Questions about a nanobody on thioredoxin

The target is a thioredoxin from an unclassified Hydrogenobaculum.

Target sequence, numbered from 1: MFKDMIEVTDKDIYQKVMASDTPAILIVTSPDNPRNQEFYEAIAKYIKLYGDKIGFYYLDTTKNDSQQDFGLWAEPSILCFAETMEMDRYENPPTDEQLQASINRMLRIK

Starting nanobody, also numbered straight through from 1: QVQLQESGGGLVQPGGSLRLSCAASGFTFSLLIMGWFRQAPGKEREFVAASSRRGLFQNYADSVKGRFTISTDNAKNTVYLQMNSLNSGDTAVYYCAASTRFIFNVGPPERYDYWGQGTQVTVSS

In silico complex, binder last:
Amino acid sequence: MFKDMIEVTDKDIYQKVMASDTPAILIVTSPDNPRNQEFYEAIAKYIKLYGDKIGFYYLDTTKNDSQQDFGLWAEPSILCFAETMEMDRYENPPTDEQLQASINRMLRIK
Amino acid sequence: QVQLQESGGGLVQPGGSLRLSCAASGFTFSLLIMGWFRQAPGKEREFVAASSRRGLFQNYADSVKGRFTISTDNAKNTVYLQMNSLNSGDTAVYYCAASTRFIFNVGPPERYDYWGQGTQVTVSS
Repeated sequence: MFKDMIEVTDKDIYQKVMASDTPAILIVTSPDNPRNQEFYEAIAKYIKLYGDKIGFYYLDTTKNDSQQDFGLWAEPSILCFAETMEMDRYENPPTDEQLQASINRMLRIK
Repeated sequence: QVQLQESGGGLVQPGGSLRLSCAASGFTFSLLIMGWFRQAPGKEREFVAASSRRGLFQNYADSVKGRFTISTDNAKNTVYLQMNSLNSGDTAVYYCAASTRFIFNVGPPERYDYWGQGTQVTVSS
């Protein structure tokens, strides 16, 4: 679905995304969602800039159930995790300003 | 905007059982984690158990593993705590708590946005 992101499933999402001290950005969507490209383009440059400090993941809602615990109103959605908790969520593609602010909080940049 | 109401506390003999309930009202769709804490006199509030909305993620304090079971009924916006094999160390006020964010480390009480009034559980010796 997204070549430069890591697929997670119900088996490993908590270990990789949430239990780690490494911050994570997660896209929750399905393969055929017409908004996938728009959401991916909102984060693509940040994968290059922060890929060594932030894990970038996706969860396929056609194969998994864990997303039902996230209380999401829209698909696609972006969830930002740090310090073993959700820091931000986006149910529309974030602007560069919004995403940079989320990343600063996730990395504790002052 | 969210209110939590506990019930089911009371007096019980050692080795007995109780089932606590916590009913949520208001903007309950925003609640992602619900759980239970307890506080004995003179002690800090301590984590007991927590569950995600659909029960796909659950966690227990070591002191209650194997004796307590958390469960949810989403149709009623209610979380339950089944307490078995009770002993005097379980005597406390039990508080329901809820978070509007998904949290993995469920132990710190400051991660919870809403709290109930508490229900007393007393295990007589």

The effects below are what a structure prediction model expects; none has been measured, and real binding may differ.

1. What does F29L+R101H, one edit in CDR1 and one in CDR3, do to the starting nanobody?
Prediction: the modelled interaction gets weaker, so the start remains the running best. F29 lies against the target's loop residue W73, and L29 keeps no steady contact there. H101 still touches M85 on a target strand, as R101 did. Elsewhere, F102 loses a backbone H-bond to E86 and R111 loses its contact with M85. Losing the aromatic ring at 29 may matter, but the two edits are not separated.

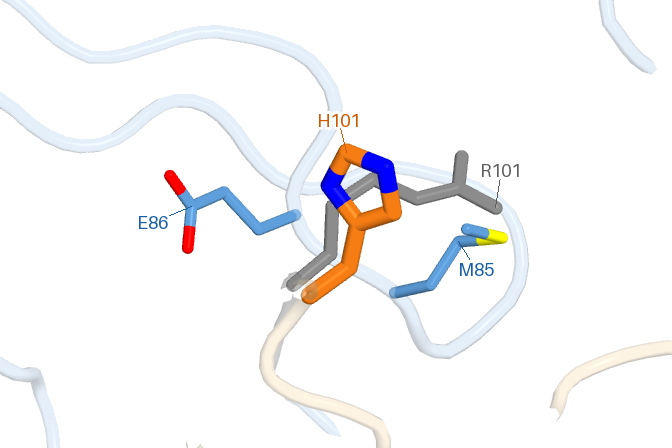
Close-up of R101H with the target's M85 and E86; the old side chain is gray, the new one orange and the target blue. In every panel, a dashed line is a polar contact in that particular model; the text follows the consensus of the predictions, so the two can differ.

2. How does the running best respond to R53G+R111I, in CDR2 and CDR3?
Prediction: a large predicted loss, and neither edit is kept. R53 only grazes the target's D69, whereas R111 is busy: its side chain H-bonds to the backbone of E83 and to T84, and it lies along M85. The model settles on no reliable placement for the edited design, so its new contacts can't be read. Isoleucine's side chain cannot form H-bonds, which probably hurts at 111, though R53G may contribute.

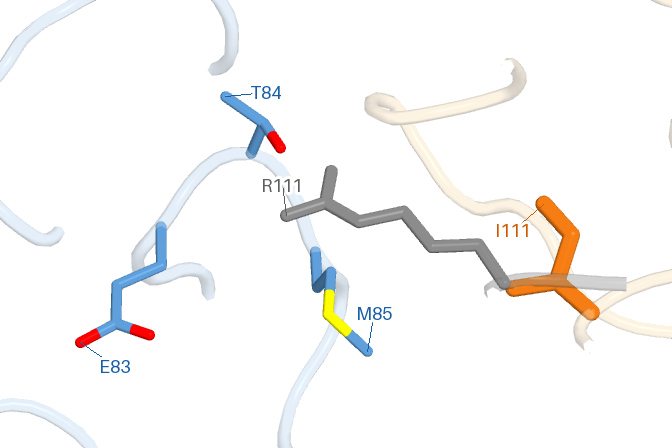
Close-up of R111I with the target's E83, T84 and M85.

3. What if the edit is F57N+I103R, again pairing CDR2 with CDR3?
Prediction: the pair is predicted to destabilize the complex strongly, and the running best stands. Before the change, F57 rests on the target's helix residue Y14 and I103 on M85, both through greasy side chains. Afterwards no dependable arrangement emerges. A plausible reason is that a polar and a charged side chain replace two hydrophobic ones, but the round cannot say which matters more.

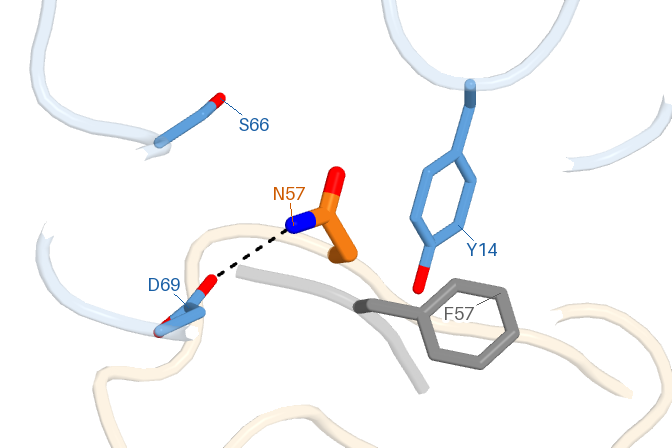
Close-up of F57N with the target's Y14, S66 and D69.

4. Can two CDR3 arginines be exchanged for shorter polar residues, as in R101Q+R111N?
Prediction: the modelled interaction gets much weaker, and both arginines stay. R101 and R111 both lie against the target's M85, and R111 also H-bonds to the backbone of E83 and to T84. The model is unsure where the edited interface sits. Asparagine is polar but much shorter than arginine, so it may not reach the same partners; the share due to R101Q is unknown.

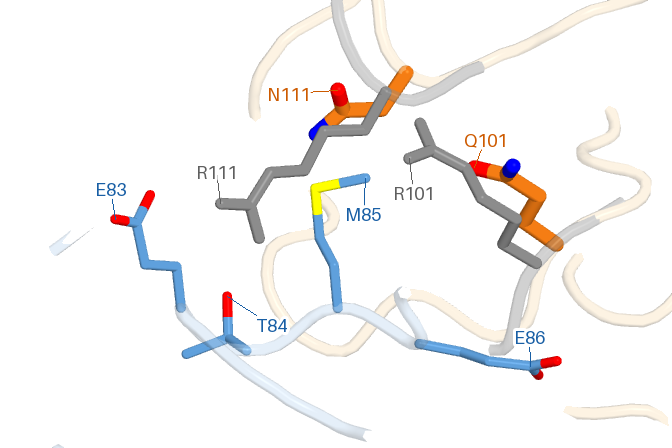
Close-up of R111N and R101Q with the target's E83, T84, M85 and E86.

5. What follows from L56T+R111Y, one edit in CDR2 and the other in CDR3?
Prediction: a predicted loss, plain rather than large, so the running best is unchanged. L56 touches the target's helix residue D69, while R111 holds its H-bonds to E83 and T84 and its contact with M85. The new contacts are again too uncertain to read. Threonine offers less hydrophobic surface than leucine, and tyrosine lacks arginine's positive charge; either could contribute.

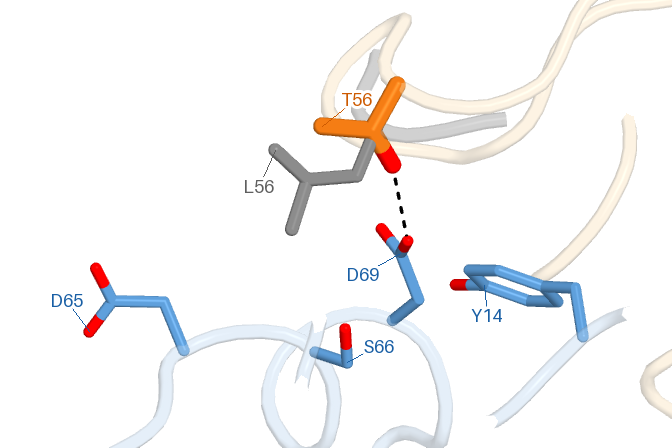
Close-up of L56T with the target's Y14, D65, S66 and D69.

6. What happens when two CDR2 positions both become tyrosine, R54Y+L56Y?
Prediction: this edit is predicted to stabilize the complex, and both tyrosines carry forward into a new running best. Y54 gives up the side-chain H-bond that R54 makes to the target's Q68, but it still lies on Q68, now touches D69 too, and keeps its backbone H-bond to D69. Y56 spreads from D69 to D65 and S66 and adds a backbone H-bond to D69. Nearby, F57 trades Y14 for I13, M18 and S66, and F104 loses Y14 and A19. The larger aromatic side chain at 56 likely helps cover this helix, though the gain belongs to the pair.

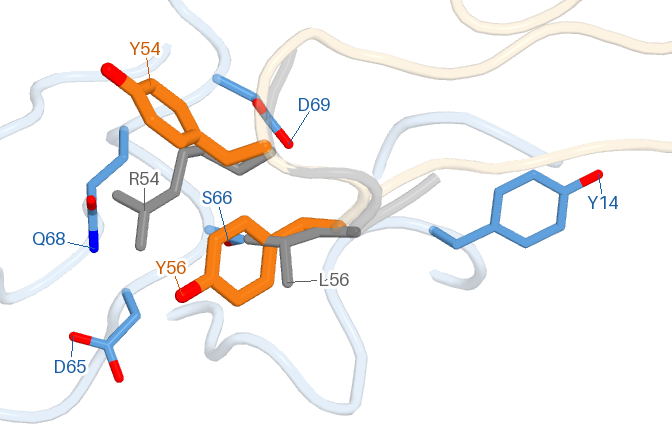
Close-up of L56Y and R54Y with the target's Y14, D65, S66, Q68 and D69.

7. How does the running best take Y54F+F102G, in CDR2 and CDR3?
Prediction: a large predicted loss, and Y54 and F102 are retained. F54 keeps every contact listed for Y54. F102, by contrast, lies on the target's D69 and F70 and pairs with E86 through backbone H-bonds; G102 has no steady contact at all. L32 also loses F70, and F104 loses its backbone pairing with T84. Glycine has no side chain to replace the phenylalanine ring, which is the likelier source of the trouble, but not a proven one.

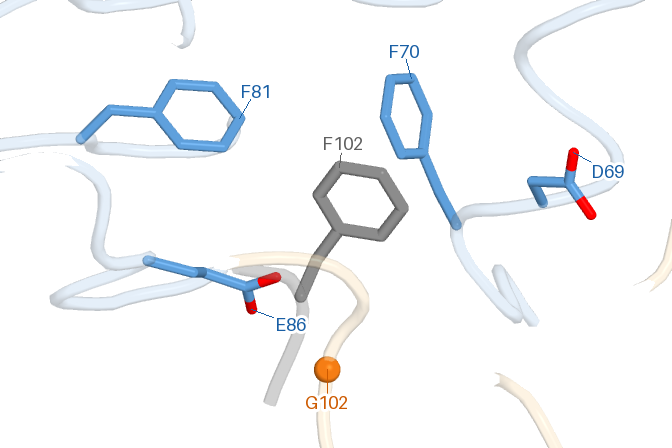
Close-up of F102G with the target's D69, F70, F81 and E86.

8. What does I103Y+R111H do, with both edits in CDR3?
Prediction: the modelled interaction gets much weaker, so the running best holds. Y103 still touches the target's M85, just as I103 does. H111 keeps none of R111's links to E83, T84 and M85. F102 also loses a backbone H-bond to E86, and N105 its contact with T84. Histidine is shorter than arginine and may fall short, although I103Y could also play a part.

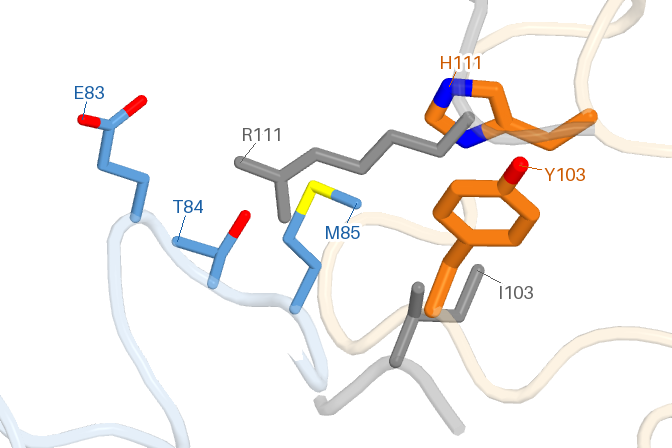
Close-up of R111H and I103Y with the target's E83, T84 and M85.

9. Does the running best tolerate Y56L+R111K, which brings leucine back at 56?
Prediction: it is predicted to destabilize the complex by a wide margin, and neither edit goes forward. L56 holds the same listed contacts as Y56: the target's D65, S66 and D69, with the backbone H-bond to D69. K111 keeps only the H-bond to T84, losing the backbone of E83 and M85. Lysine shares arginine's positive charge, so charge alone seems not to be enough at 111, if that edit is the cause.

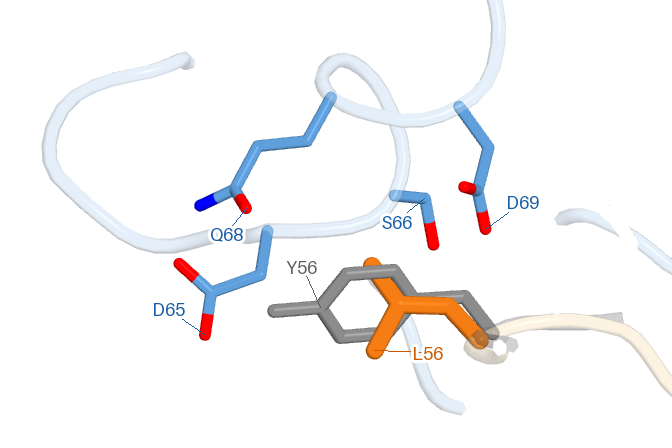
Close-up of Y56L with the target's D65, S66, Q68 and D69.

10. What comes of F57L+F104Y, in CDR2 and CDR3?
Prediction: a predicted gain, and both edits join the running best. L57 touches the target only lightly, at Y14 and D69, where F57 had met I13, M18, S66, D69 and F70. Y104 keeps M18, T84 and its backbone pairing with T84, loses F81, and reaches Y14 and A19. F102 picks up Y14 as well, while N105 drops a backbone H-bond with T84. Tyrosine keeps the aromatic ring and adds a polar group, which may suit 104, but the pair is scored together.

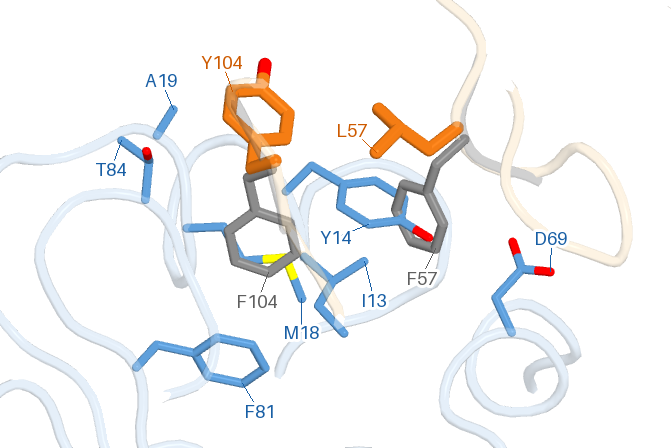
Close-up of F104Y and F57L with the target's I13, Y14, M18, A19, D69, F81 and T84.

11. What is the effect of S52G+R101Q, in CDR2 and CDR3?
Prediction: a large predicted loss, leaving the running best as it was. S52 both touches the target's D69 and H-bonds to it, while R101 meets M85 and E86 only faintly. No trustworthy geometry is predicted for the edited version. Glycine lacks the hydroxyl that serine can offer for an H-bond, a reasonable suspect, though R101Q is not cleared.

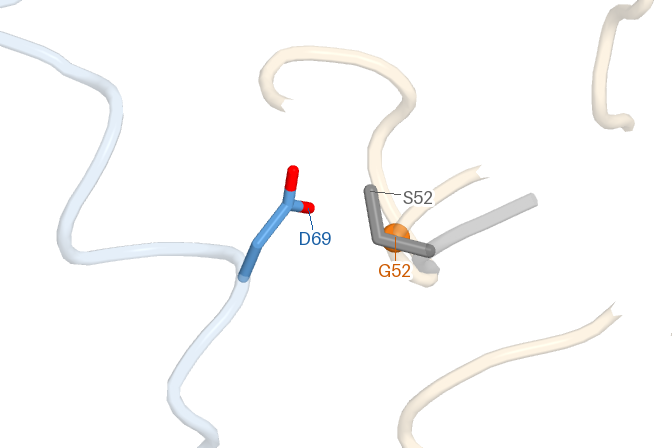
Close-up of S52G with the target's D69.

12. How does L32P+Y56L, in CDR1 and CDR2, fare?
Prediction: the modelled interaction gets weaker, and L32 and Y56 stay. P32 has only faint contact with the target's D69, F70 and R89, where L32 sits firmly on F70. L56 keeps S66, D69 and the backbone H-bond to D69 but loses Y14 and D65. New touches, S30 on G71 and R101 on E86, do not make up for this. Leucine is smaller than tyrosine and so covers less, which may be part of the cost.

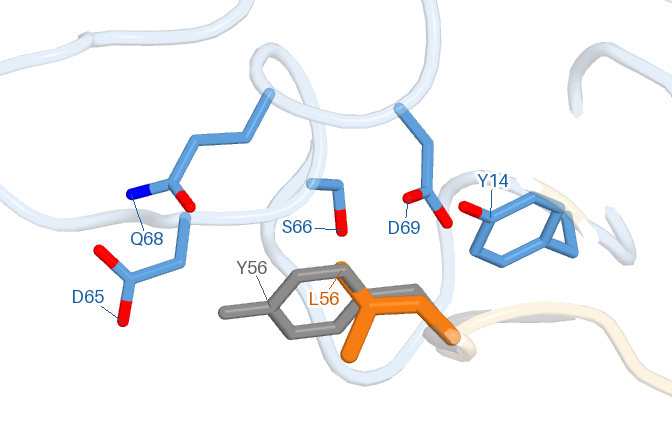
Close-up of Y56L with the target's Y14, D65, S66, Q68 and D69.

13. What if Y54W+Y104R is made, in CDR2 and CDR3?
Prediction: it is predicted to destabilize the complex strongly, so both tyrosines remain. Y54 covers the target's Q68 and D69, and Y104 nestles among Y14, M18, A19 and T84. With the edits, the model cannot place the interface with confidence. A charged arginine probably fits poorly beside M18 and A19, but tryptophan at 54 is untested alone.

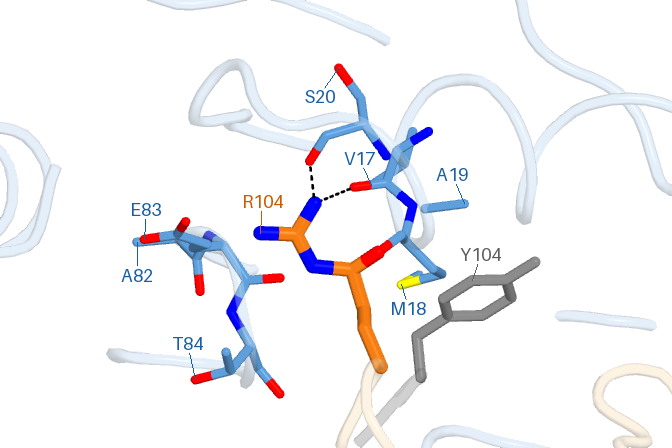
Close-up of Y104R with the target's V17, M18, A19, S20, A82, E83 and T84.

14. What does F102H+R111T, both in CDR3, change?
Prediction: a large predicted loss, and the running best is kept. The nanobody shifts on the target. H102 keeps its backbone pairing with E86 and gains an H-bond to R89, but it leaves Y14, M18, D69 and F70. T111 has no steady contact, and Y104 loses A19 and T84. Histidine is more polar than phenylalanine, so it may be less at home beside M18 and F70; R111T clouds the verdict.

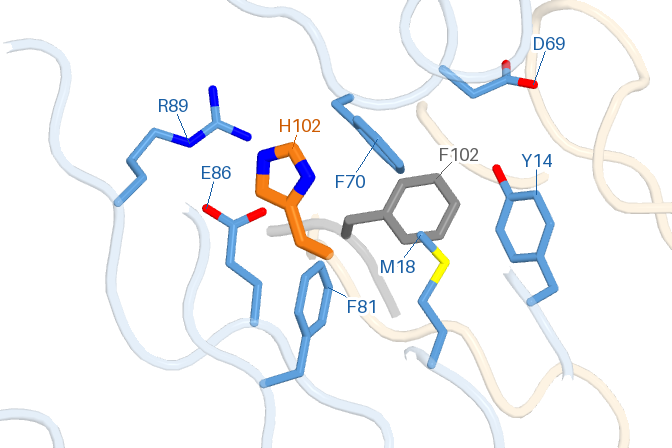
Close-up of F102H with the target's Y14, M18, D69, F70, F81, E86 and R89.

15. And Y56H+R111K, in CDR2 and CDR3?
Prediction: the modelled interaction gets much weaker, and neither edit is adopted. H56 loses Y14 but keeps the target's D65, S66 and D69 and the backbone H-bond to D69. K111 holds on to T84 alone, without E83 or M85. Lysine's single charged amine offers fewer H-bonding options than arginine's larger group, a possible reason, with Y56H perhaps adding to it.

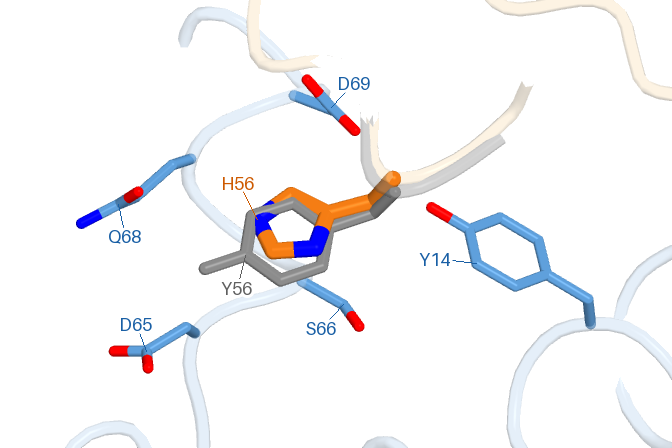
Close-up of Y56H with the target's Y14, D65, S66, Q68 and D69.

16. What does I103L+N105D do, with both edits in CDR3?
Prediction: a predicted gain, and both edits enter the running best. L103 grazes the target's T84 and M85 exactly as I103 does. D105 still touches T84 and now pairs with it backbone to backbone. That bond does not come from the new side chain, so the contacts do not fully explain the gain.

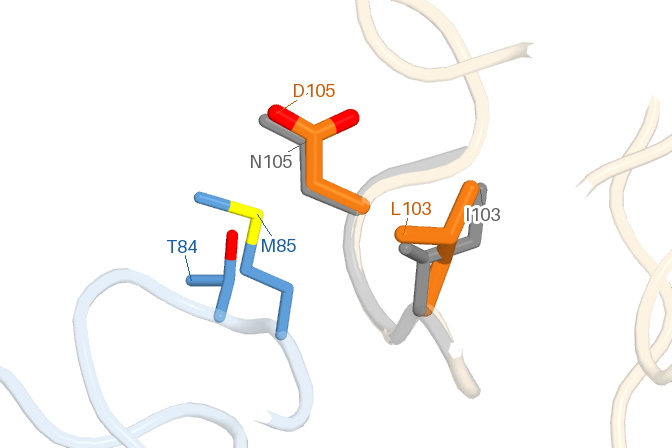
Close-up of I103L and N105D with the target's T84 and M85.

The last running best is the best design overall. It carries R54Y, L56Y, F57L, I103L, F104Y and N105D, and its modelled interaction is far stronger than the start's.

Final nanobody sequence: QVQLQESGGGLVQPGGSLRLSCAASGFTFSLLIMGWFRQAPGKEREFVAASSRYGYLQNYADSVKGRFTISTDNAKNTVYLQMNSLNSGDTAVYYCAASTRFLYDVGPPERYDYWGQGTQVTVSS

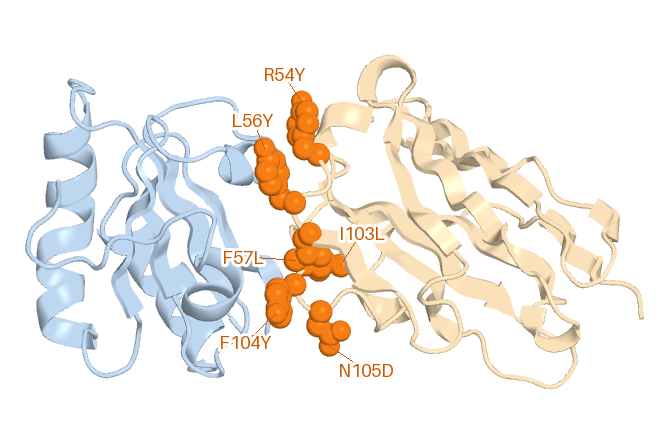
The whole final complex, with the target pale blue, the nanobody pale orange and the side chains that differ from the start shown as orange spheres.

What does this target want from a binder? The predictions favor aromatic side chains over the helix residues Y14, M18, D65, S66, Q68, D69 and F70. Phenylalanine suits 102, where glycine and histidine both appear in losing rounds. Tyrosine is favored at 54, 56 and 104, though leucine and histidine at 56 keep many of its contacts. Position 57 favors a hydrophobic residue, leucine over asparagine, even with light contact.

At the E83, T84 and M85 edge, the predictions favor arginine at 111. Isoleucine, asparagine, tyrosine, histidine, lysine and threonine all appear there in losing rounds, always beside a second edit. Leucine at 103 and aspartate at 105 arrive together in a gain, so neither is proven alone.

Serine at 52 is worth keeping for its H-bond to D69, and F29 and L32 for their hydrophobic contacts with W73 and F70. The predictions advise against arginine at 103 or 104, and against glycine at 52 or 102. Because every round joins two edits, these remain leanings to test one at a time.